Designing a minibinder against an archaeal DUF167 domain-containing protein

Q: What is the target, and how does the starting design sit on it?

A: The target is a DUF167 domain-containing protein from a Desulfurococcaceae archaeon, and the binder is a 72-residue minibinder. Every structure and every binding effect here is computed, judged by how favorable a model finds the interface; nothing is measured.

Target sequence: MPLSELRESILRAIRKNLSETGEGVTLIVRVETGSNESYLTIEGDELVFKTRETSESKLNAVLVGFLSRELRIPSSRIDVVYGHRSHIKRLLVRDVGIEDLEGRLLRAIKLI

Starting binder sequence: SEARRRRIIAEIDEIIRQEVELLARGLRSPEDRRRFARLLRRQRELADMLPGPDGGFYRLVANMLADLAARQ

Predicted complex (target, then binder):
Amino acid sequence: MPLSELRESILRAIRKNLSETGEGVTLIVRVETGSNESYLTIEGDELVFKTRETSESKLNAVLVGFLSRELRIPSSRIDVVYGHRSHIKRLLVRDVGIEDLEGRLLRAIKLI
Amino acid sequence: SEARRRRIIAEIDEIIRQEVELLARGLRSPEDRRRFARLLRRQRELADMLPGPDGGFYRLVANMLADLAARQ
């Protein structure tokens, strides 16, 4: 796949899962538990967080902590706003522009 | 500036071309591995000069190339 096609595909998937708000940007992430590694990736048009964590009650904290470290955004600016008990979660990332968050997500995503 | 942005992207594109060539040769010598590592560092530095998705994308490509190299 040429780099231009890869760029378009990845940006399309990211953009599909981001929405601007008055407070920042919402982000939709699907969580997969019990993985051999913990990382953020793209599958189809979805952002997918794969995690070693198996405890349902810890998923929100693990996801927020991971995003805080990888995106370099204080965890106090990242909240799960929908899907607290669901593997499909919506988060609000406060005080960030959508293009800035896109760039941070691209730096955090692992495609292998 | 747009001219500066274009120059940075052109330099990154050339670096990627060289990285791909080294990977195709298999990264068998310590010299090739050191050259590959230097190219990755430079690519990441240049990508960090690009705001938003442009920089993000070229960092993602650097990470993919690093992962491929690790599997050699």

The target offers two helical stretches, with Leu3, Leu6, Arg7, Ile10 and Leu11 on one and Glu99, Glu102, Gly103, Leu106 and Arg107 on the other, plus a loop from Ile109 to Ile112. It is a greasy surface edged with charge. The binder covers it mostly with its third helix: Phe57 rests on target Leu3, Leu6 and Arg7, Leu60 on Ile10, Leu106, Ile109 and Leu111, and Met64 on Leu6 and Leu111. Binder Asp48 and Asp54 form salt bridges with target Arg107 and Arg7. Binder Arg59 lies against Arg107, although both are positive. From the first helix, Ile16 reaches Leu3.

1. Q: Ala47, on the binder's second helix, only grazes target Arg107. What does the mutation A47K do?

A: This mutant ranks far worse, and the incumbent stays. The model finds no placement it trusts, so no new contacts can be read. A likely reason is charge: lysine brings a positive group toward an arginine that is already positive.

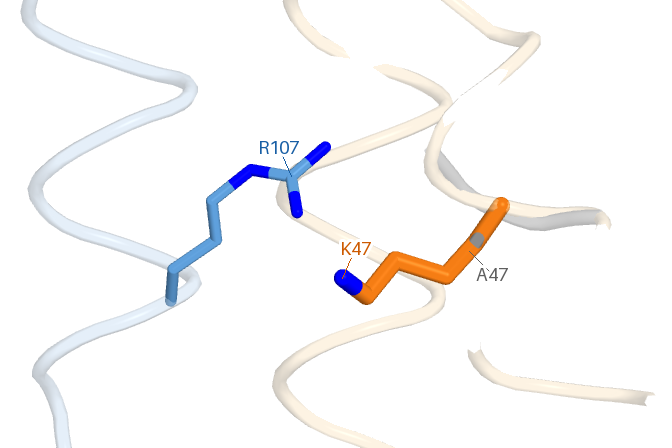
Close-up of A47K laid onto the earlier design's pose, with the old side chain in gray, the new one in orange and target Arg107 in blue. The close-ups each come from a single predicted structure, whose polar contacts are dashed; the description keeps to bonds found in a majority of the models.

2. Q: Gly56, on the third helix, lightly touches target Gly103, Leu106 and Arg107. What happens with G56Y?

A: The incumbent keeps its place, because the mutant is predicted to bind far worse. Again there is no trustworthy placement to read contacts from. Size may be the trouble: glycine has no side chain, and tyrosine needs room for a large one.

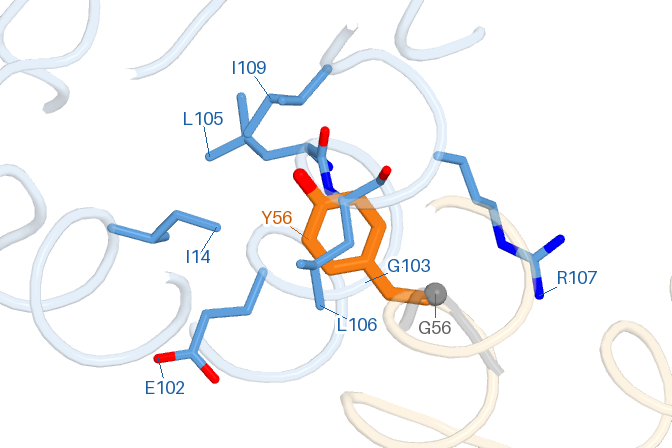
Close-up of G56Y laid onto the earlier design's pose, with target residues including Gly103, Leu106 and Arg107.

3. Q: Pro53, at the third helix, rests on target Glu99 and Glu102, while Asp67, further along, has no steady contact with the target. How does the double mutant P53R, D67R fare?

A: It ranks level with the incumbent, which is kept. Arg53 now forms a salt bridge with target Glu102 and lies against Leu11 and Leu106, but it also comes near positive Arg15. Arg67 pairs with target Glu37 yet sits close to positive Lys110, and binder Met64 loses Leu6. Perhaps the attractive and repulsive charges roughly cancel; the pair cannot say what either mutation does alone.

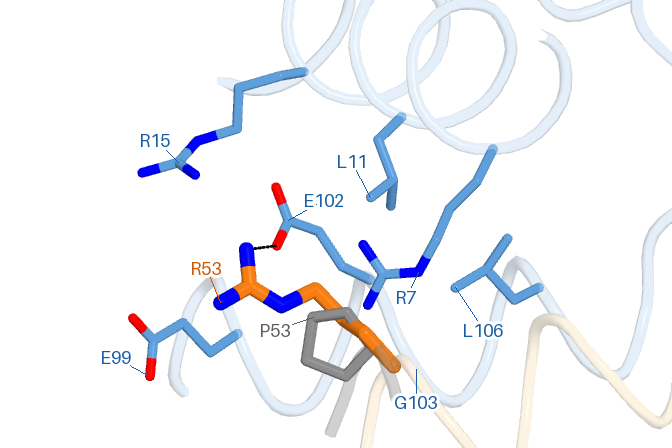
Close-up of P53R, with target residues including Leu11, Arg15, Glu102 and Leu106.

4. Q: Met64 rests on target Leu6 and Leu111, and Asp67 has no steady contact. What follows from M64F together with D67H?

A: The prediction is far worse binding, so the incumbent stays. No confident arrangement emerges, and the new contacts are unknown. One possibility is that rigid, aromatic phenylalanine fits less easily than flexible methionine, but the two mutations are not separated.

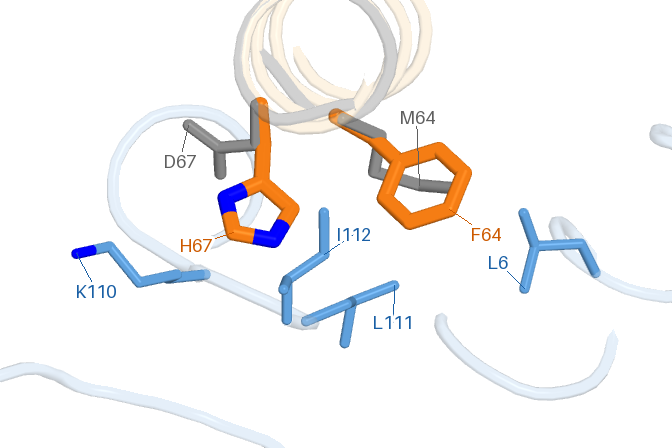
Close-up of M64F and D67H laid onto the earlier design's pose, with target Leu6, Lys110, Leu111 and Ile112.

5. Q: Asp48, on the second helix, forms a salt bridge with target Arg107. What does D48T change?

A: Far worse is the ranking here, and the incumbent is unchanged. The model cannot settle on a pose. Threonine is polar but uncharged, so it cannot replace the salt bridge, which probably accounts for at least part of the loss.

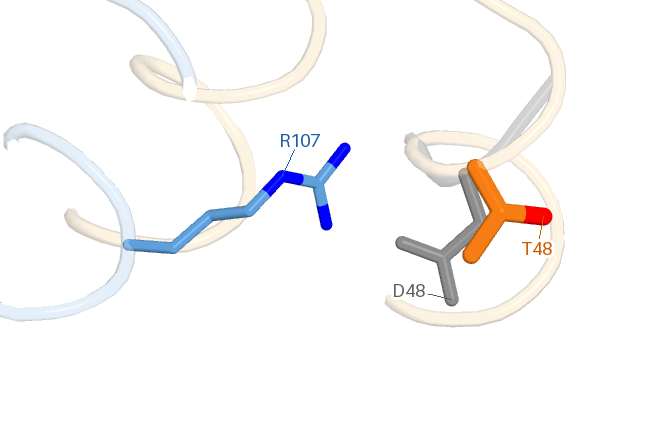
Close-up of D48T laid onto the earlier design's pose, with target Arg107.

6. Q: Gly52 lies in the loop before the third helix and brushes target Glu99 and Gly103. What is the effect of G52L?

A: This mutant ranks far worse and is set aside. Its placement is too uncertain to give contacts. Leucine adds a bulky, greasy side chain where there was none, next to a charged glutamate, and the likely problem is lack of room.

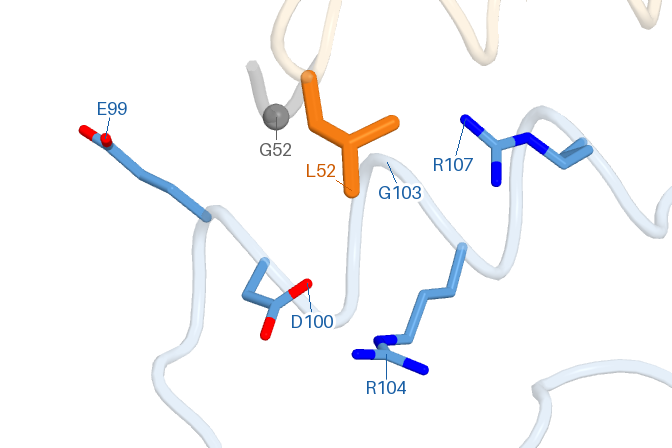
Close-up of G52L, with target residues including Glu99, Gly103 and Arg107.

7. Q: The same Gly52, with its light touch on target Glu99 and Gly103, is now changed along with Phe57, which rests on Leu3, Leu6 and Arg7. What do G52A and F57M do together?

A: Together they are predicted to bind far worse, and the incumbent remains. No reliable pose is found. Methionine is greasy but lacks the aromatic ring of phenylalanine, which may matter here, though alanine at position 52 could share the blame.

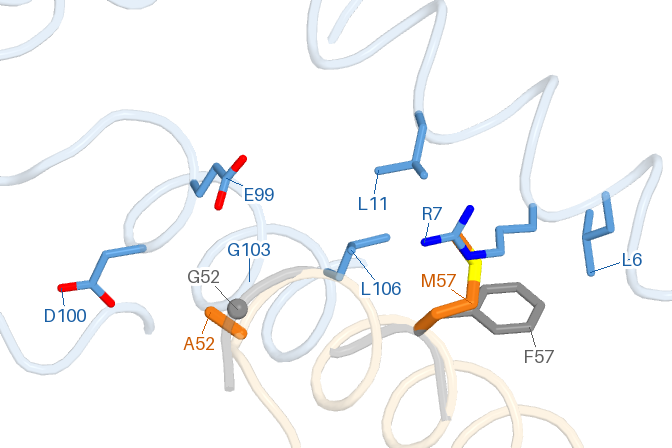
Close-up of F57M and G52A laid onto the earlier design's pose, with target residues including Leu6, Arg7, Glu99 and Gly103.

8. Q: Phe57 still covers target Leu3, Leu6 and Arg7, and Leu68, near the end of the third helix, has no steady contact. How does F57L with L68A rank?

A: Far worse, leaving the incumbent in place. Once more the model offers no pose worth reading. Both new side chains are smaller than the old ones, so lost greasy bulk is a fair guess, but this mutant cannot tell which mutation does the harm.

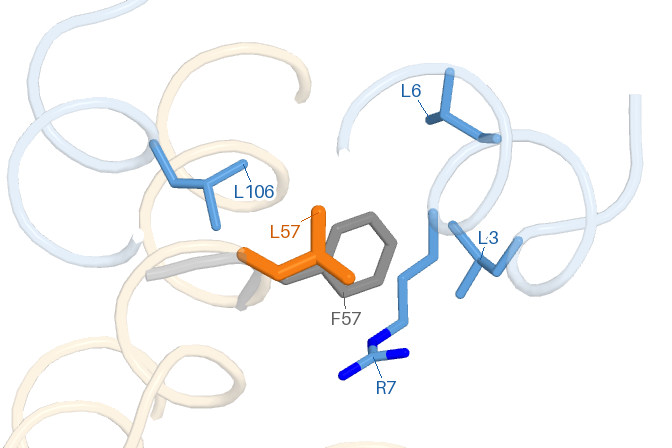
Close-up of F57L laid onto the earlier design's pose, with target Leu3, Leu6, Arg7 and Leu106.

9. Q: Leu50, in the loop, and Gly55, on the third helix, each touch target Arg107 only lightly. What comes of L50W and G55D?

A: The mutant ranks far worse, so neither mutation is carried forward. Its pose is not trusted. An aspartate near an arginine looks sensible on charge alone, so the contacts leave the result unexplained; the added bulk at both positions is one possible cause.

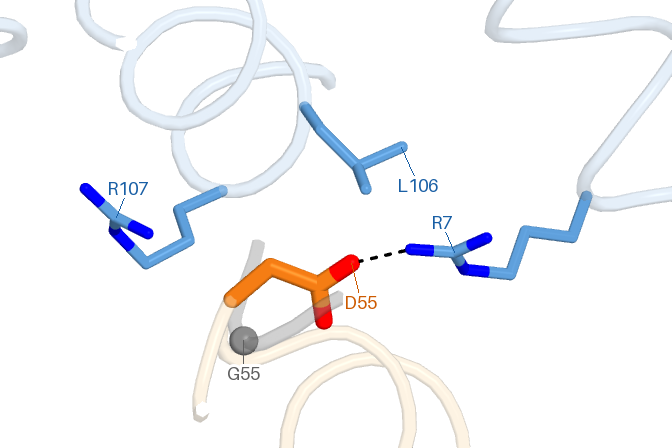
Close-up of G55D, with target Arg7, Leu106 and Arg107.

10. Q: Arg71, at the far end of the third helix, just reaches target Ile112. What does R71M do?

A: It ranks better, and Met71 is carried forward in a new incumbent. Met71 touches Ile112 as lightly as the arginine did, while Met64 gives up its packing on Leu6 and Leu111. The contacts therefore do not explain the gain, though an uncharged, greasy side chain may suit the neighborhood of an isoleucine better.

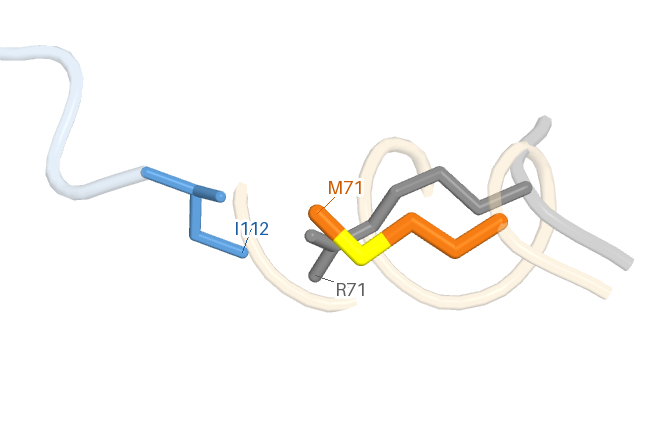
Close-up of R71M, with target Ile112.

11. Q: Ile12, on the first helix, has no steady contact with the target. Does I12L matter?

A: The mutant is predicted to bind better and becomes the incumbent, now carrying Leu12 as well as Met71. Leu12 has no steady target contact either, and Val61 loses its packing on Leu3. Nothing at the interface accounts for the improvement; an effect inside the binder is possible but not shown.

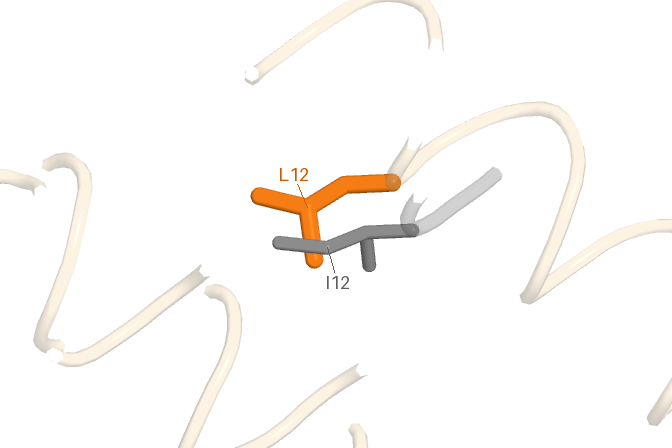
Close-up of I12L, where no target residue is close enough to be drawn.

12. Q: In this incumbent Ile16 only skims target Leu3, and Arg59 lies against Arg107. What do I16V and R59F bring?

A: Better binding is predicted, and both mutations are kept in the new incumbent. Val16 now packs against Leu3, and Phe59 covers Arg107 as Arg59 did. Replacing Arg59 removes a positive charge beside another, a plausible source of the gain, but the change at position 16 may contribute too.

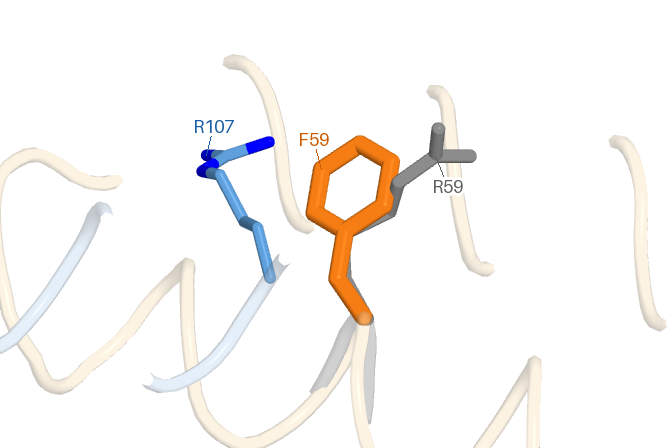
Close-up of R59F, with target Arg107.

13. Q: Phe57 rests on target Leu3, Leu6 and Arg7 in the new incumbent. What does F57L do when it is the only change?

A: On its own it ranks far worse, and the incumbent stays. Leu57 shifts to Arg7, Leu11 and Leu106. The backbone of Ala47 gains a hydrogen bond to Arg107 and Met64 regains Leu6, but Val16 loses Leu3. Leucine is greasy yet smaller and not aromatic, so it probably cannot stand in for the broad ring.

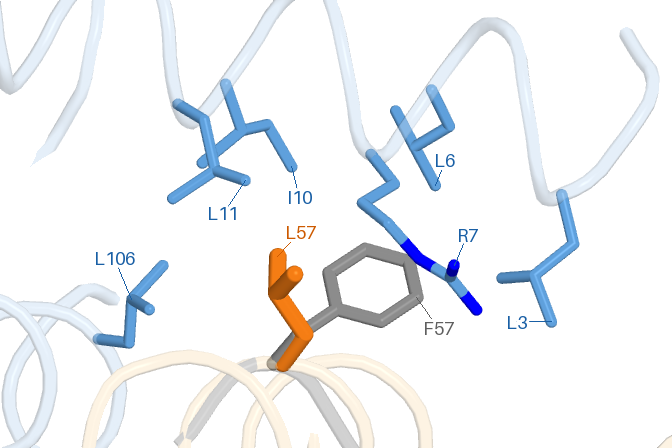
Close-up of F57L, with target Leu3, Leu6, Arg7, Ile10, Leu11 and Leu106.

14. Q: Gly55 grazes target Arg107. What happens when G55I gives it a sizable side chain?

A: The mutant ranks far worse, even though Ile55 packs on Arg107 more firmly than glycine did. An extra contact is thus no guarantee of better predicted binding. Perhaps this spot has little room for a side chain. The incumbent is unchanged.

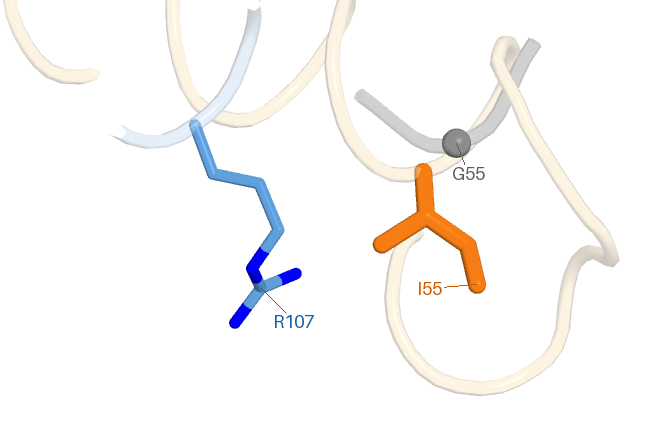
Close-up of G55I, with target Arg107.

15. Q: Val16 packs on target Leu3 and Phe59 on Arg107. What is the result of V16M with F59Q?

A: Predicted binding is far worse, and the incumbent holds. Met16 still reaches Leu3 and Gln59 still reaches Arg107, so the list of contacts does not explain the drop. Glutamine is polar and lacks an aromatic face, which may weaken that contact, but the two mutations are not isolated.

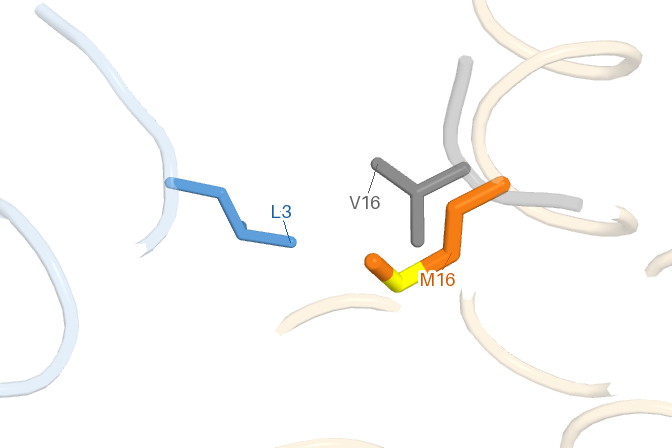
Close-up of V16M, with target Leu3.

16. Q: Phe57 covers target Leu3, Leu6 and Arg7, and its neighbor Tyr58 makes a hydrogen bond to Arg7. How does F57M with Y58D perform?

A: It ranks worse, so the incumbent remains. Met57 moves to Arg7, Ile10, Leu11 and Leu106, Asp58 forms a salt bridge with Arg7, and Met64 regains Leu6. The new charge pair does not rescue the mutant. Loss of the ring at position 57 is a likely factor, though the loss of Tyr58 may also count.

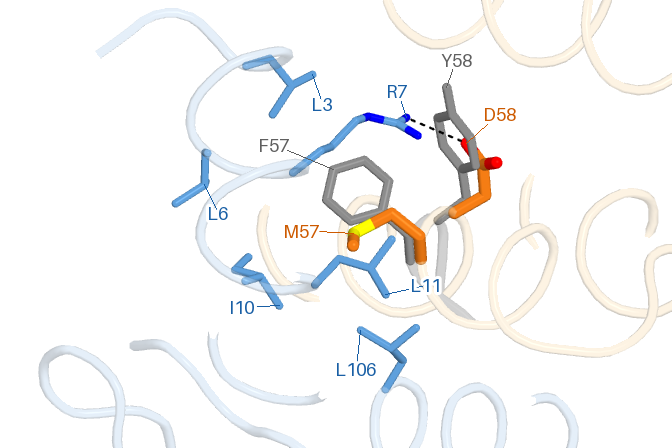
Close-up of F57M and Y58D, with target Leu3, Leu6, Arg7, Ile10, Leu11 and Leu106.

17. Q: Val61, on the third helix, lightly touches target Leu3. What does V61D do?

A: This mutant is predicted to bind worse, and the incumbent stays. Asp61 packs on Leu3 and gains a salt bridge with Arg7, and the backbone of Ala47 hydrogen-bonds to Arg107. Phe57, however, trades Leu3 and Leu6 for Leu11 and Leu106, and Val16 loses Leu3. Placing a charge against a greasy leucine is probably costly.

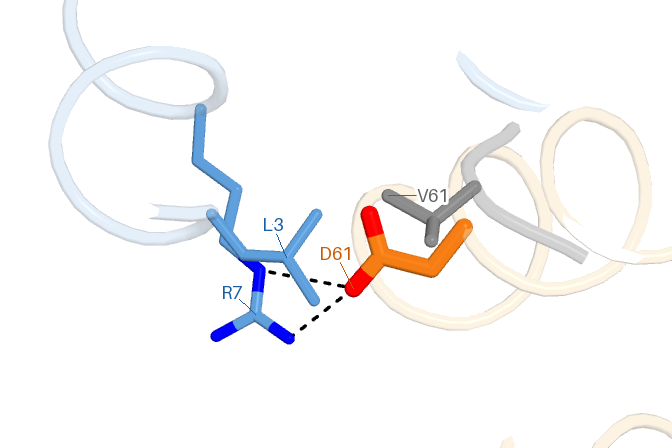
Close-up of V61D, with target Leu3 and Arg7.

Q: Which design is the overall best?

A: It is the one carrying R71M, I12L, I16V and R59F, and it ranks far better than the start. The model is confident in its interface, though real binding remains unknown.

Final binder sequence: SEARRRRIIAELDEIVRQEVELLARGLRSPEDRRRFARLLRRQRELADMLPGPDGGFYFLVANMLADLAAMQ

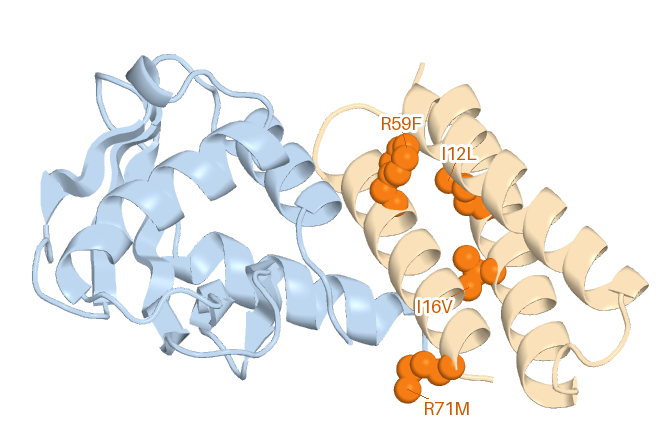
The whole final complex, with the target in pale blue, the binder in pale orange and the side chains that differ from the start as orange spheres.

Q: What does this target want from a binder?

A: The predictions favor a greasy third helix. Phe57 is its clearest anchor, on target Leu3, Leu6 and Arg7: leucine alone ranks far worse, and methionine fails in both pairs that include it. Leu60 fills the space among Ile10, Leu106, Ile109 and Leu111, while Met64, Asp67 and Leu68 cover the loop at Leu111 and Ile112. Position 61 favors greasy valine over aspartate.

Near target Arg107, the predictions favor an aromatic side chain at position 59 and disfavor added positive charge at position 47. Asp48 also seems worth keeping, although its salt bridge is not among the final contacts. Arg7 is met by Asp13 through a salt bridge and by Tyr58 through a hydrogen bond. A small, greasy valine at position 16 suits Leu3, but positions 16 and 59 were only changed together, so their shares stay uncertain.

The glycines at 52, 55 and 56 are best left alone, since every mutant that gives one of them a side chain ranks far worse, some with a second mutation present. Finally, a new contact or salt bridge is not enough if it disturbs the greasy packing around it.